Sequence variants of a minibinder against a DUF982 protein

The target was a DUF982 domain-containing protein from Rhizobiaceae.

Target sequence: MPWTIPLTVRLSNGLTHTFASVYEALDFLENEWPLRKGERYERAVRTCRRALNRMTPAAVAREAFIAACLEAGMPLVMASPSREPQGDSVKAAQRA

Starting binder sequence: MSLKELFEKYVEKEVKSYKEKGSKFKDPELIKRSPKAAKLYKDSIDDFLSKEEKEEFVKFVANVSEKYGKKYGLELILDIIEEFFEELKKLRNQ

The two are predicted to dock like this:
Amino acid sequence: MPWTIPLTVRLSNGLTHTFASVYEALDFLENEWPLRKGERYERAVRTCRRALNRMTPAAVAREAFIAACLEAGMPLVMASPSREPQGDSVKAAQRA
Amino acid sequence: MSLKELFEKYVEKEVKSYKEKGSKFKDPELIKRSPKAAKLYKDSIDDFLSKEEKEEFVKFVANVSEKYGKKYGLELILDIIEEFFEELKKLRNQ
């Protein structure tokens, strides 16, 4: 179940990852989430499962996943069309 | 029950719940996303709503976001929307 607009996140390990589907987000929530706790975490799991069962639109799952990422301290980063993460990473590295 | 009445049913339910529990998450990026979520949601609802219903739905989301979004955040909006679509699907399958 793909998203029309992918989501790019800086993970807790410092690396960036681009999530392009509800399935990828749910897989990460269930198997790789840094702390399996929080109202937004629980909501994201539930909502992703409901979207995969076609009970709710995929966009709801995308927003719920974003909320869970922010709750866990994993900020959104821009997926620039220039595709120069090193340029954006230099800015982010200066702030980190 | 009209589309508007169904949406307002879940607005009333969730606003009451959030008033009792209060806002627990005050991330500024989530607060700013409420209006943006409505736009993204319009593009992703084609499987659930007709064209005319989508125009109404976008207005419903914009109104609740303006009224309650800054106070209670994105989670209020998502709770309302999720419950709305789940109930709508049940009603249309009966």

All structures and effects on binding were computational predictions, not measurements.

1. The starting binder was the first template, the design to be mutated and compared against. K24A shortened a loop lysine that grazed target E39 and R40, and L74K replaced a helix 4 leucine that grazed target E63. Following these mutations, predicted binding was far worse. The variant could not be placed reliably, and such light original contacts did not explain the loss.

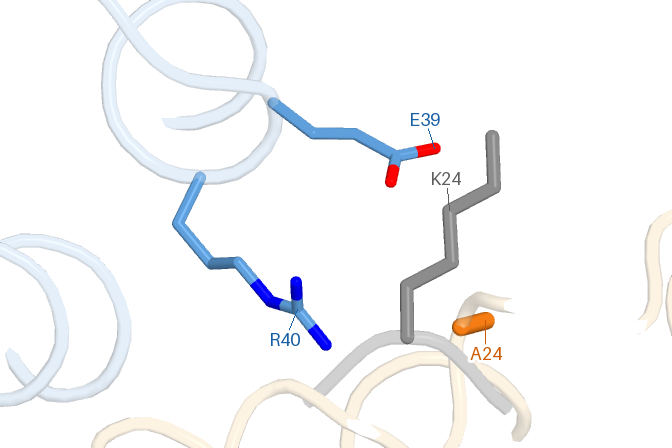
K24A overlaid on the template's pose near target E39 and R40, with the old side chain gray, the new one orange and target residues blue. Each close-up shows one of several predicted models, with close polar atoms joined by dashes; the text goes by what most predictions agree on, which may be fewer bonds.

2. S44G and F48I changed a loop where the serine rested on target A59 and the phenylalanine on target T56 and P57. Frankly, the modelled mutant looked like a large step backward. No dependable binding geometry emerged. Glycine may have loosened the loop, though the two effects were not separated.

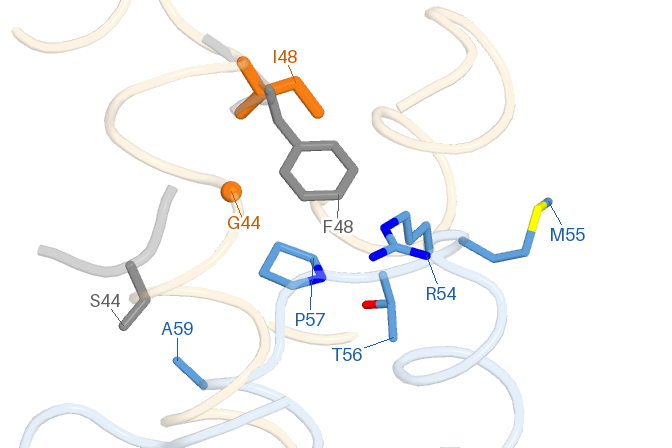
F48I and S44G overlaid on the template's pose near target R54, M55, T56, P57 and A59.

3. F25W enlarged a loop residue lying against target R40, L70 and E71, while L40S replaced a helix 2 leucine that brushed target I5, A59, R62 and E63. For the modelled complex, the change was roughly affinity-neutral, and the template stayed. W25 retained target R40 and E71, and S40 hydrogen-bonded to target R62 and E63, perhaps offsetting lost packing on target L70.

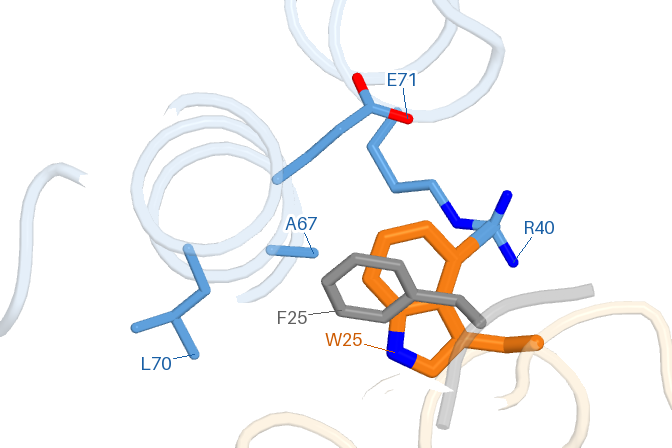
F25W beside target R40, A67, L70 and E71.

4. K89D reversed the charge of a helix 4 lysine that hydrogen-bonded to the backbone of target R54 and leaned on target M55. Variant versus template: predicted binding was about the same, and the mutation was not kept. D89 made no lasting target contact, suggesting that the lysine's contacts contributed little.

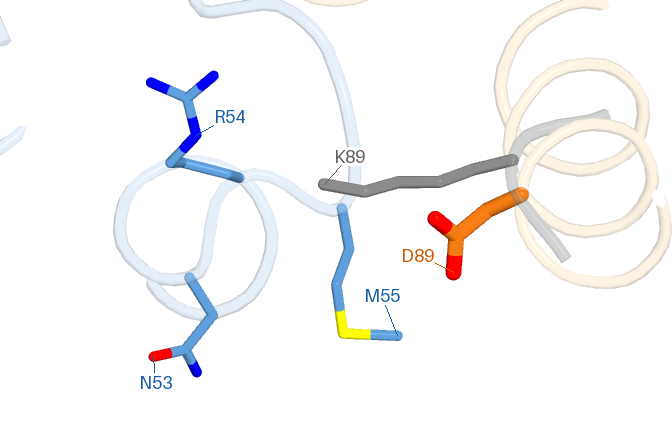
K89D beside target N53, R54 and M55.

5. F48V shrank the loop residue on target T56 and P57. E82F replaced a helix 4 glutamate that formed salt bridges with target R43 and R46 and a hydrogen bond with target T47. Predicted target engagement was greatly reduced, with no trustworthy placement of the binder. Removing an acid from among arginines was a plausible cause, although F48V may have contributed.

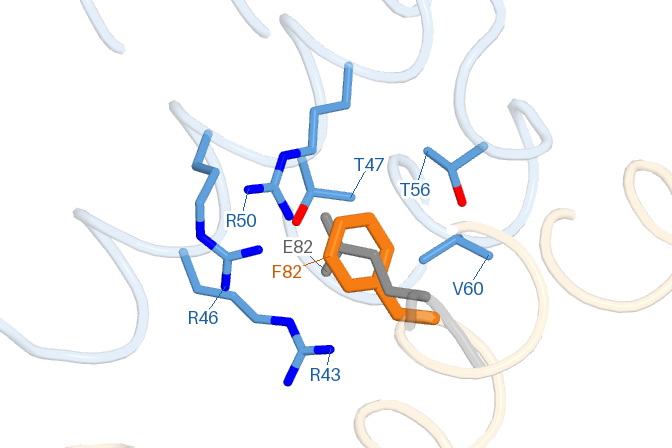
E82F overlaid on the template's pose near target R43, R46, T47 and R50.

6. A37R lengthened a helix 2 alanine that had no stable target contact. L78D replaced a helix 4 leucine that lay against target R43 and E63 and made a backbone hydrogen bond to that arginine. After these mutations, the target was expected to be bound far more weakly. The complex was poorly defined, possibly because aspartate put negative charge beside target E63 or because arginine crowded the interface.

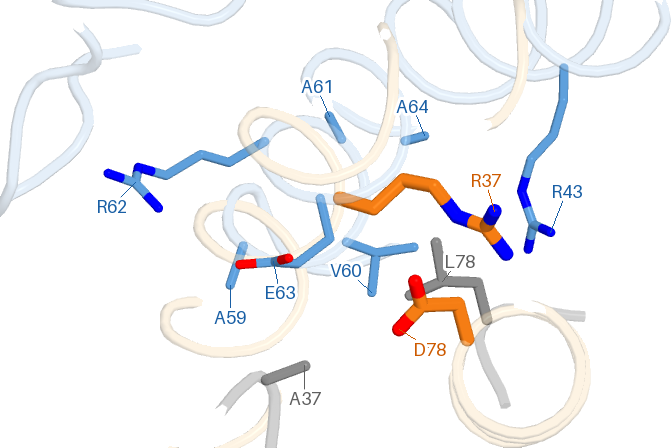
L78D and A37R overlaid on the template's pose near target R43, V60, R62, E63 and A64.

7. E75Y replaced a helix 4 glutamate that lay along target R40 and formed a salt bridge with it. In the prediction, this mutant looked like a step backward. Y75 touched target R40, R43 and A67, while binder F25 and D27 lost contact with target L70. Aromatic packing apparently could not replace the acid, even though binder D27 now paired with target R40.

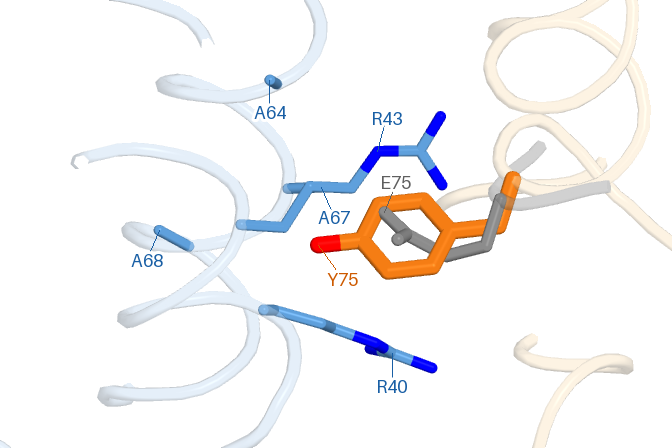
E75Y beside target R40, R43 and A67.

8. F25E put an acid in place of the loop phenylalanine lying against target R40, L70 and E71. For the binder in complex, this was predicted to enhance affinity, and the variant became the template. E25 formed a salt bridge with target R40, which binder L30 now also touched. Since tryptophan had brought no evident gain alongside L40S, complementary charge seemed more useful here than aromatic bulk.

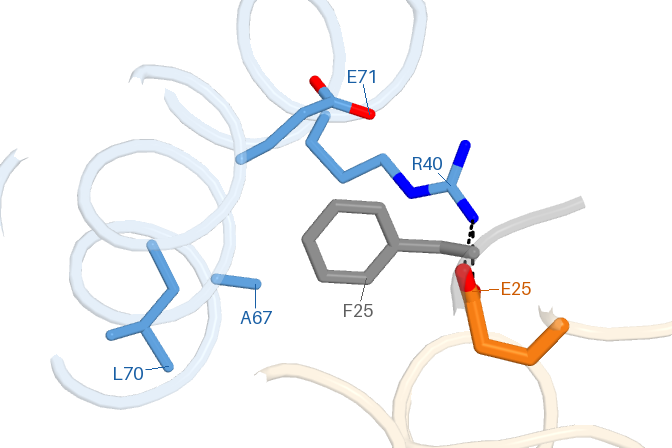
F25E beside target R40, A67, L70 and E71.

9. E29D and R33L both altered helix 2. Binder E29 touched target L70, while R33 formed a salt bridge with target E63, rested on target I66 and sat near the like charge of target R62. So, against the template, the variant was predicted to bind far more weakly. No reliable arrangement was found. Losing the salt bridge may have outweighed any relief of repulsion, but E29D could share the blame.

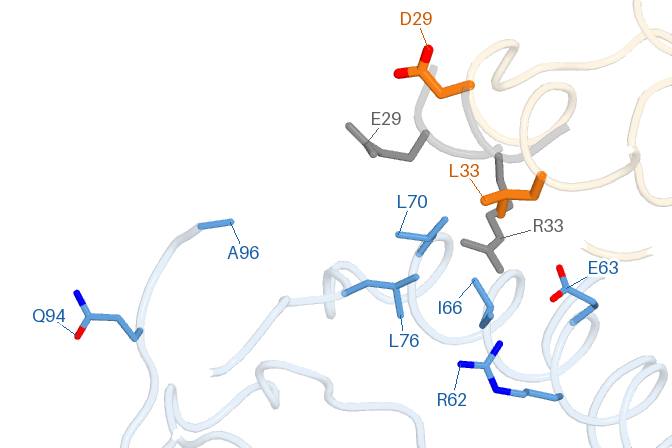
R33L and E29D overlaid on the template's pose near target R62, E63, I66 and L70.

10. K89N placed a neutral amide in helix 4, where lysine contacted target M55 and the backbone of target R54. Computed target engagement was comparable to that of the template, which was retained. N89 hydrogen-bonded to the backbone of target M55, apparently an even trade.

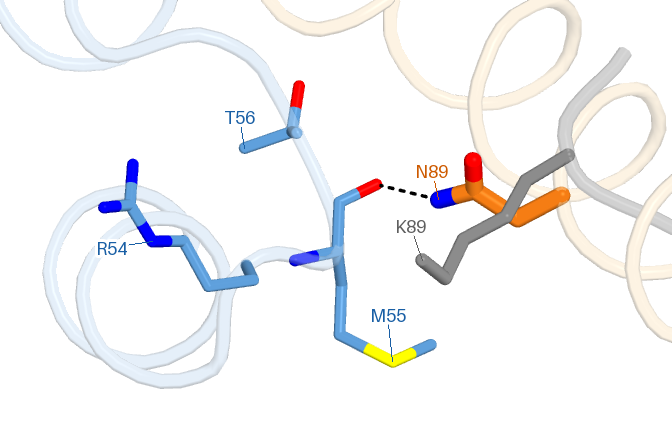
K89N beside target R54, M55 and T56.

11. E75D shortened the helix 4 acid paired with target R40 and R43, and K89N again replaced the lysine contacting target R54 and M55. Following these mutations, predicted binding improved, and both entered the template. D75 kept both salt bridges, N89 touched target M55 and hydrogen-bonded to its backbone, and binder F48 gained contact with target R54. Because K89N alone had been neutral, the shorter acid probably drove the gain, perhaps by letting the helix settle differently.

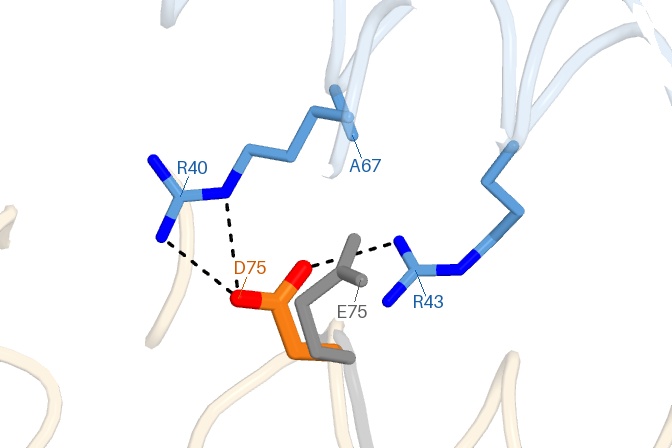
E75D beside target R40, R43 and A67.

12. L30V trimmed a helix 2 leucine touching target R40, A67 and L70, and R33K replaced the arginine that paired with target E63 and rested on target I66. Honestly, the modelled mutant looked like a setback. V30 no longer reached target R40, and K33 kept the packing but lost the salt bridge. Positive charge alone seemed insufficient at binder position 33, though either mutation could have caused the decline.

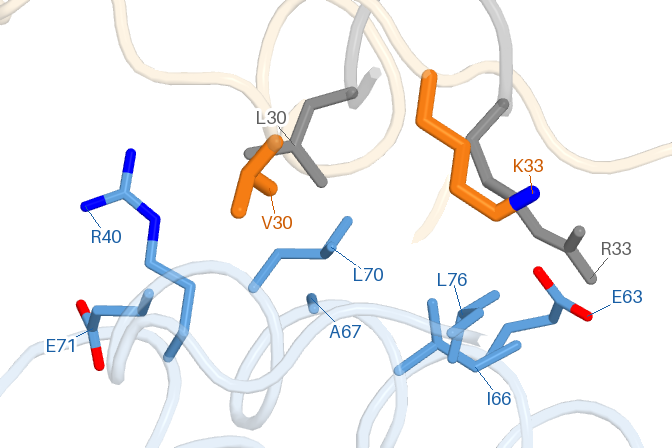
R33K and L30V beside target R40, E63, I66, A67 and L70.

13. F48Y added a hydroxyl to the loop phenylalanine spanning target R54 through P57, and L78R replaced the helix 4 leucine against target R43, E63 and A64. In the computed complex, this was an affinity-reducing change. Y48 retained only target P57. R78 touched target V60, E63 and A64 but sat close to target R43, so charge repulsion and lost loop packing were both plausible causes.

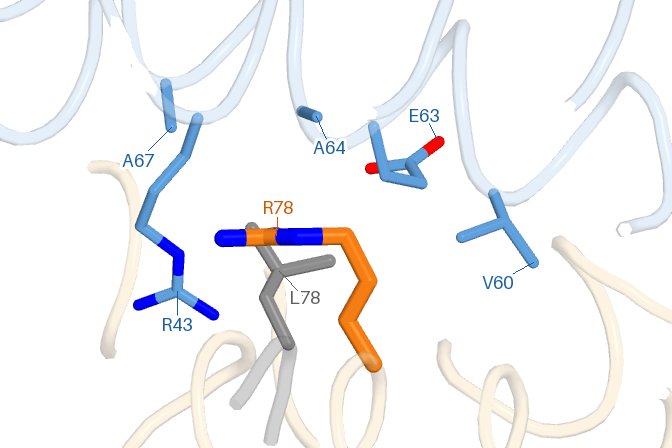
L78R beside target R43, V60, E63 and A64.

14. S44N enlarged the loop serine on target A59, and D79T removed a helix 4 acid paired with target R43. Set against the template, the variant was predicted to bind more weakly. N44 added a hydrogen bond to target T4, while T79 offered target R43 only a hydrogen bond. Giving up the charged pairing may have cost more than the new contacts returned.

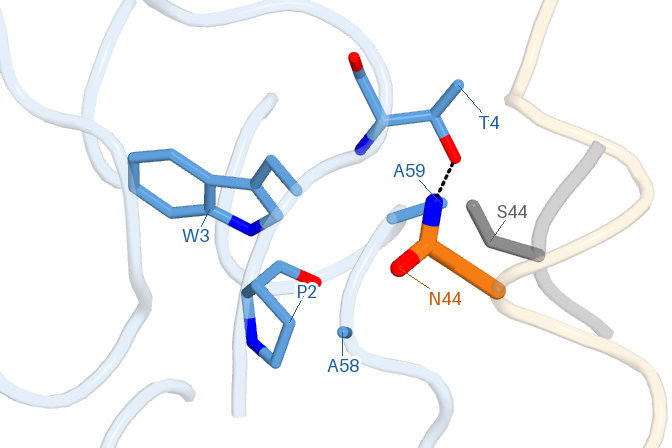
S44N beside target T4, A58 and A59.

15. R33Y replaced the helix 2 arginine that engaged target E63 and I66 near target R62. The predicted effect was reduced target engagement. Y33 touched only target L76, and binder E82 lost its salt bridge with target R50. This single mutation supported the inference that the arginine's pairing with target E63 was worth the nearby like charge.

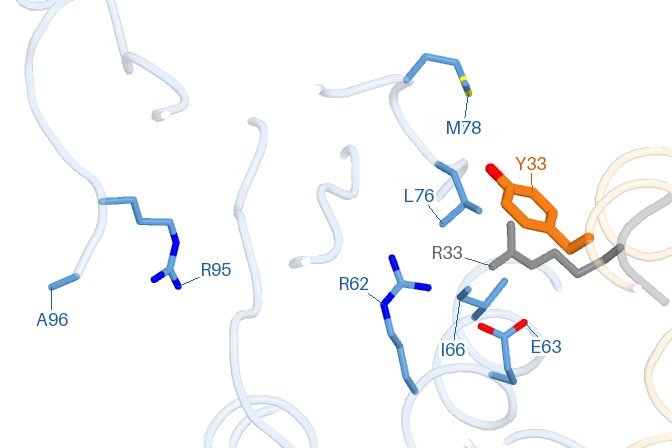
R33Y beside target R62, E63, I66 and L76.

16. L30Y enlarged the helix 2 leucine on target R40, A67 and L70, and E82Y replaced the helix 4 glutamate now paired with target R46 and R50. With these mutations, the target was expected to be bound far less well. Both tyrosines kept the old packing partners, but the glutamate's salt bridges vanished. As with E82F, lost charge was a likely cause, though it was not isolated.

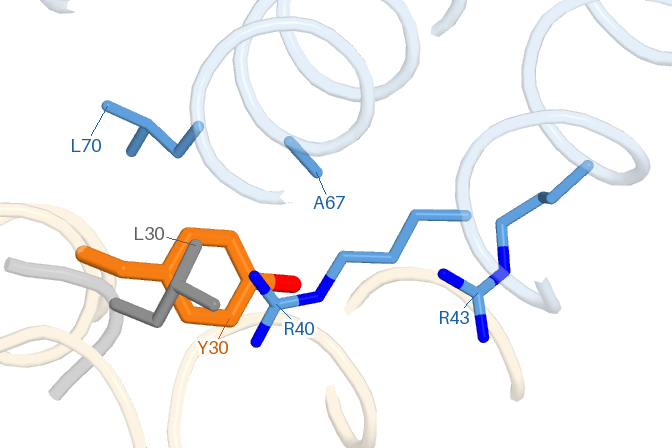
L30Y beside target R40, R43, A67 and L70.

17. A37L enlarged the helix 2 alanine, which by now touched target E63, and F48I replaced the loop phenylalanine spanning target R54 through P57. The modelled mutant looked like an improvement and became the template. L37 reached target V60 as well as E63, I48 retained target R54, T56 and P57, and binder D47 gained a salt bridge with target R54. Leucine may have filled spare room, although neither mutation was tested alone. The earlier loss with F48I therefore probably reflected S44G or the different template.

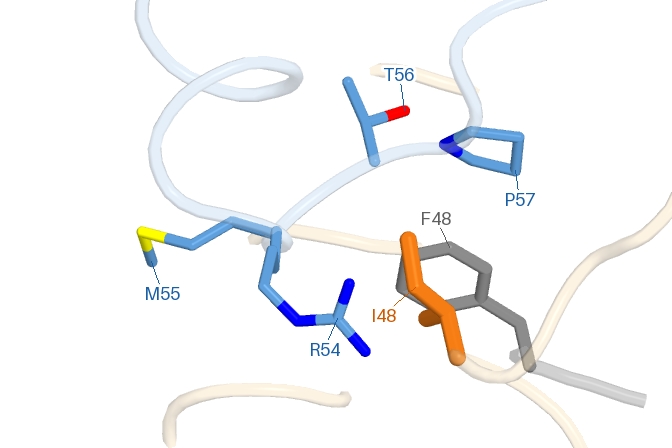
F48I beside target R54, M55, T56 and P57.

The best design carried F25E, A37L, F48I, E75D and K89N. It ranked far above the starting binder in predicted binding, and its interface was modelled with confidence.

Final binder sequence: MSLKELFEKYVEKEVKSYKEKGSKEKDPELIKRSPKLAKLYKDSIDDILSKEEKEEFVKFVANVSEKYGKKYGLDLILDIIEEFFEELNKLRNQ

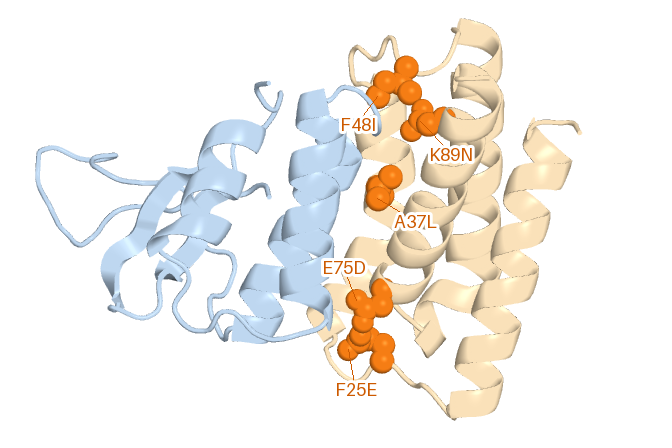
The whole final complex, with the target pale blue, the binder pale orange and side chains that differ from the start as orange spheres.

Overall, the predictions favored acids facing the target's arginines. Binder E25 and D75 met target R40, binder D75 and D79 met target R43, binder E82 met target R46 and R50, and binder D47 met target R54. At binder position 33 they favored arginine, which paired with target E63.

They also favored nonpolar side chains among these charged pairs. Binder L30 covered target A67 and L70, while binder L37, L74, L78 and I81 gathered around target V60, E63 and A64. Binder Y41, I48 and F85 surrounded target P57. Binder position 89 was tolerant, accepting lysine, aspartate or asparagine.

The clearest things to avoid, each predicted to weaken binding on its own, were tyrosine in place of the acid at binder position 75 or the arginine at 33. Paired mutations argued more tentatively against removing the acids at binder positions 79 and 82, putting charge at 74 or 78, or introducing glycine at 44.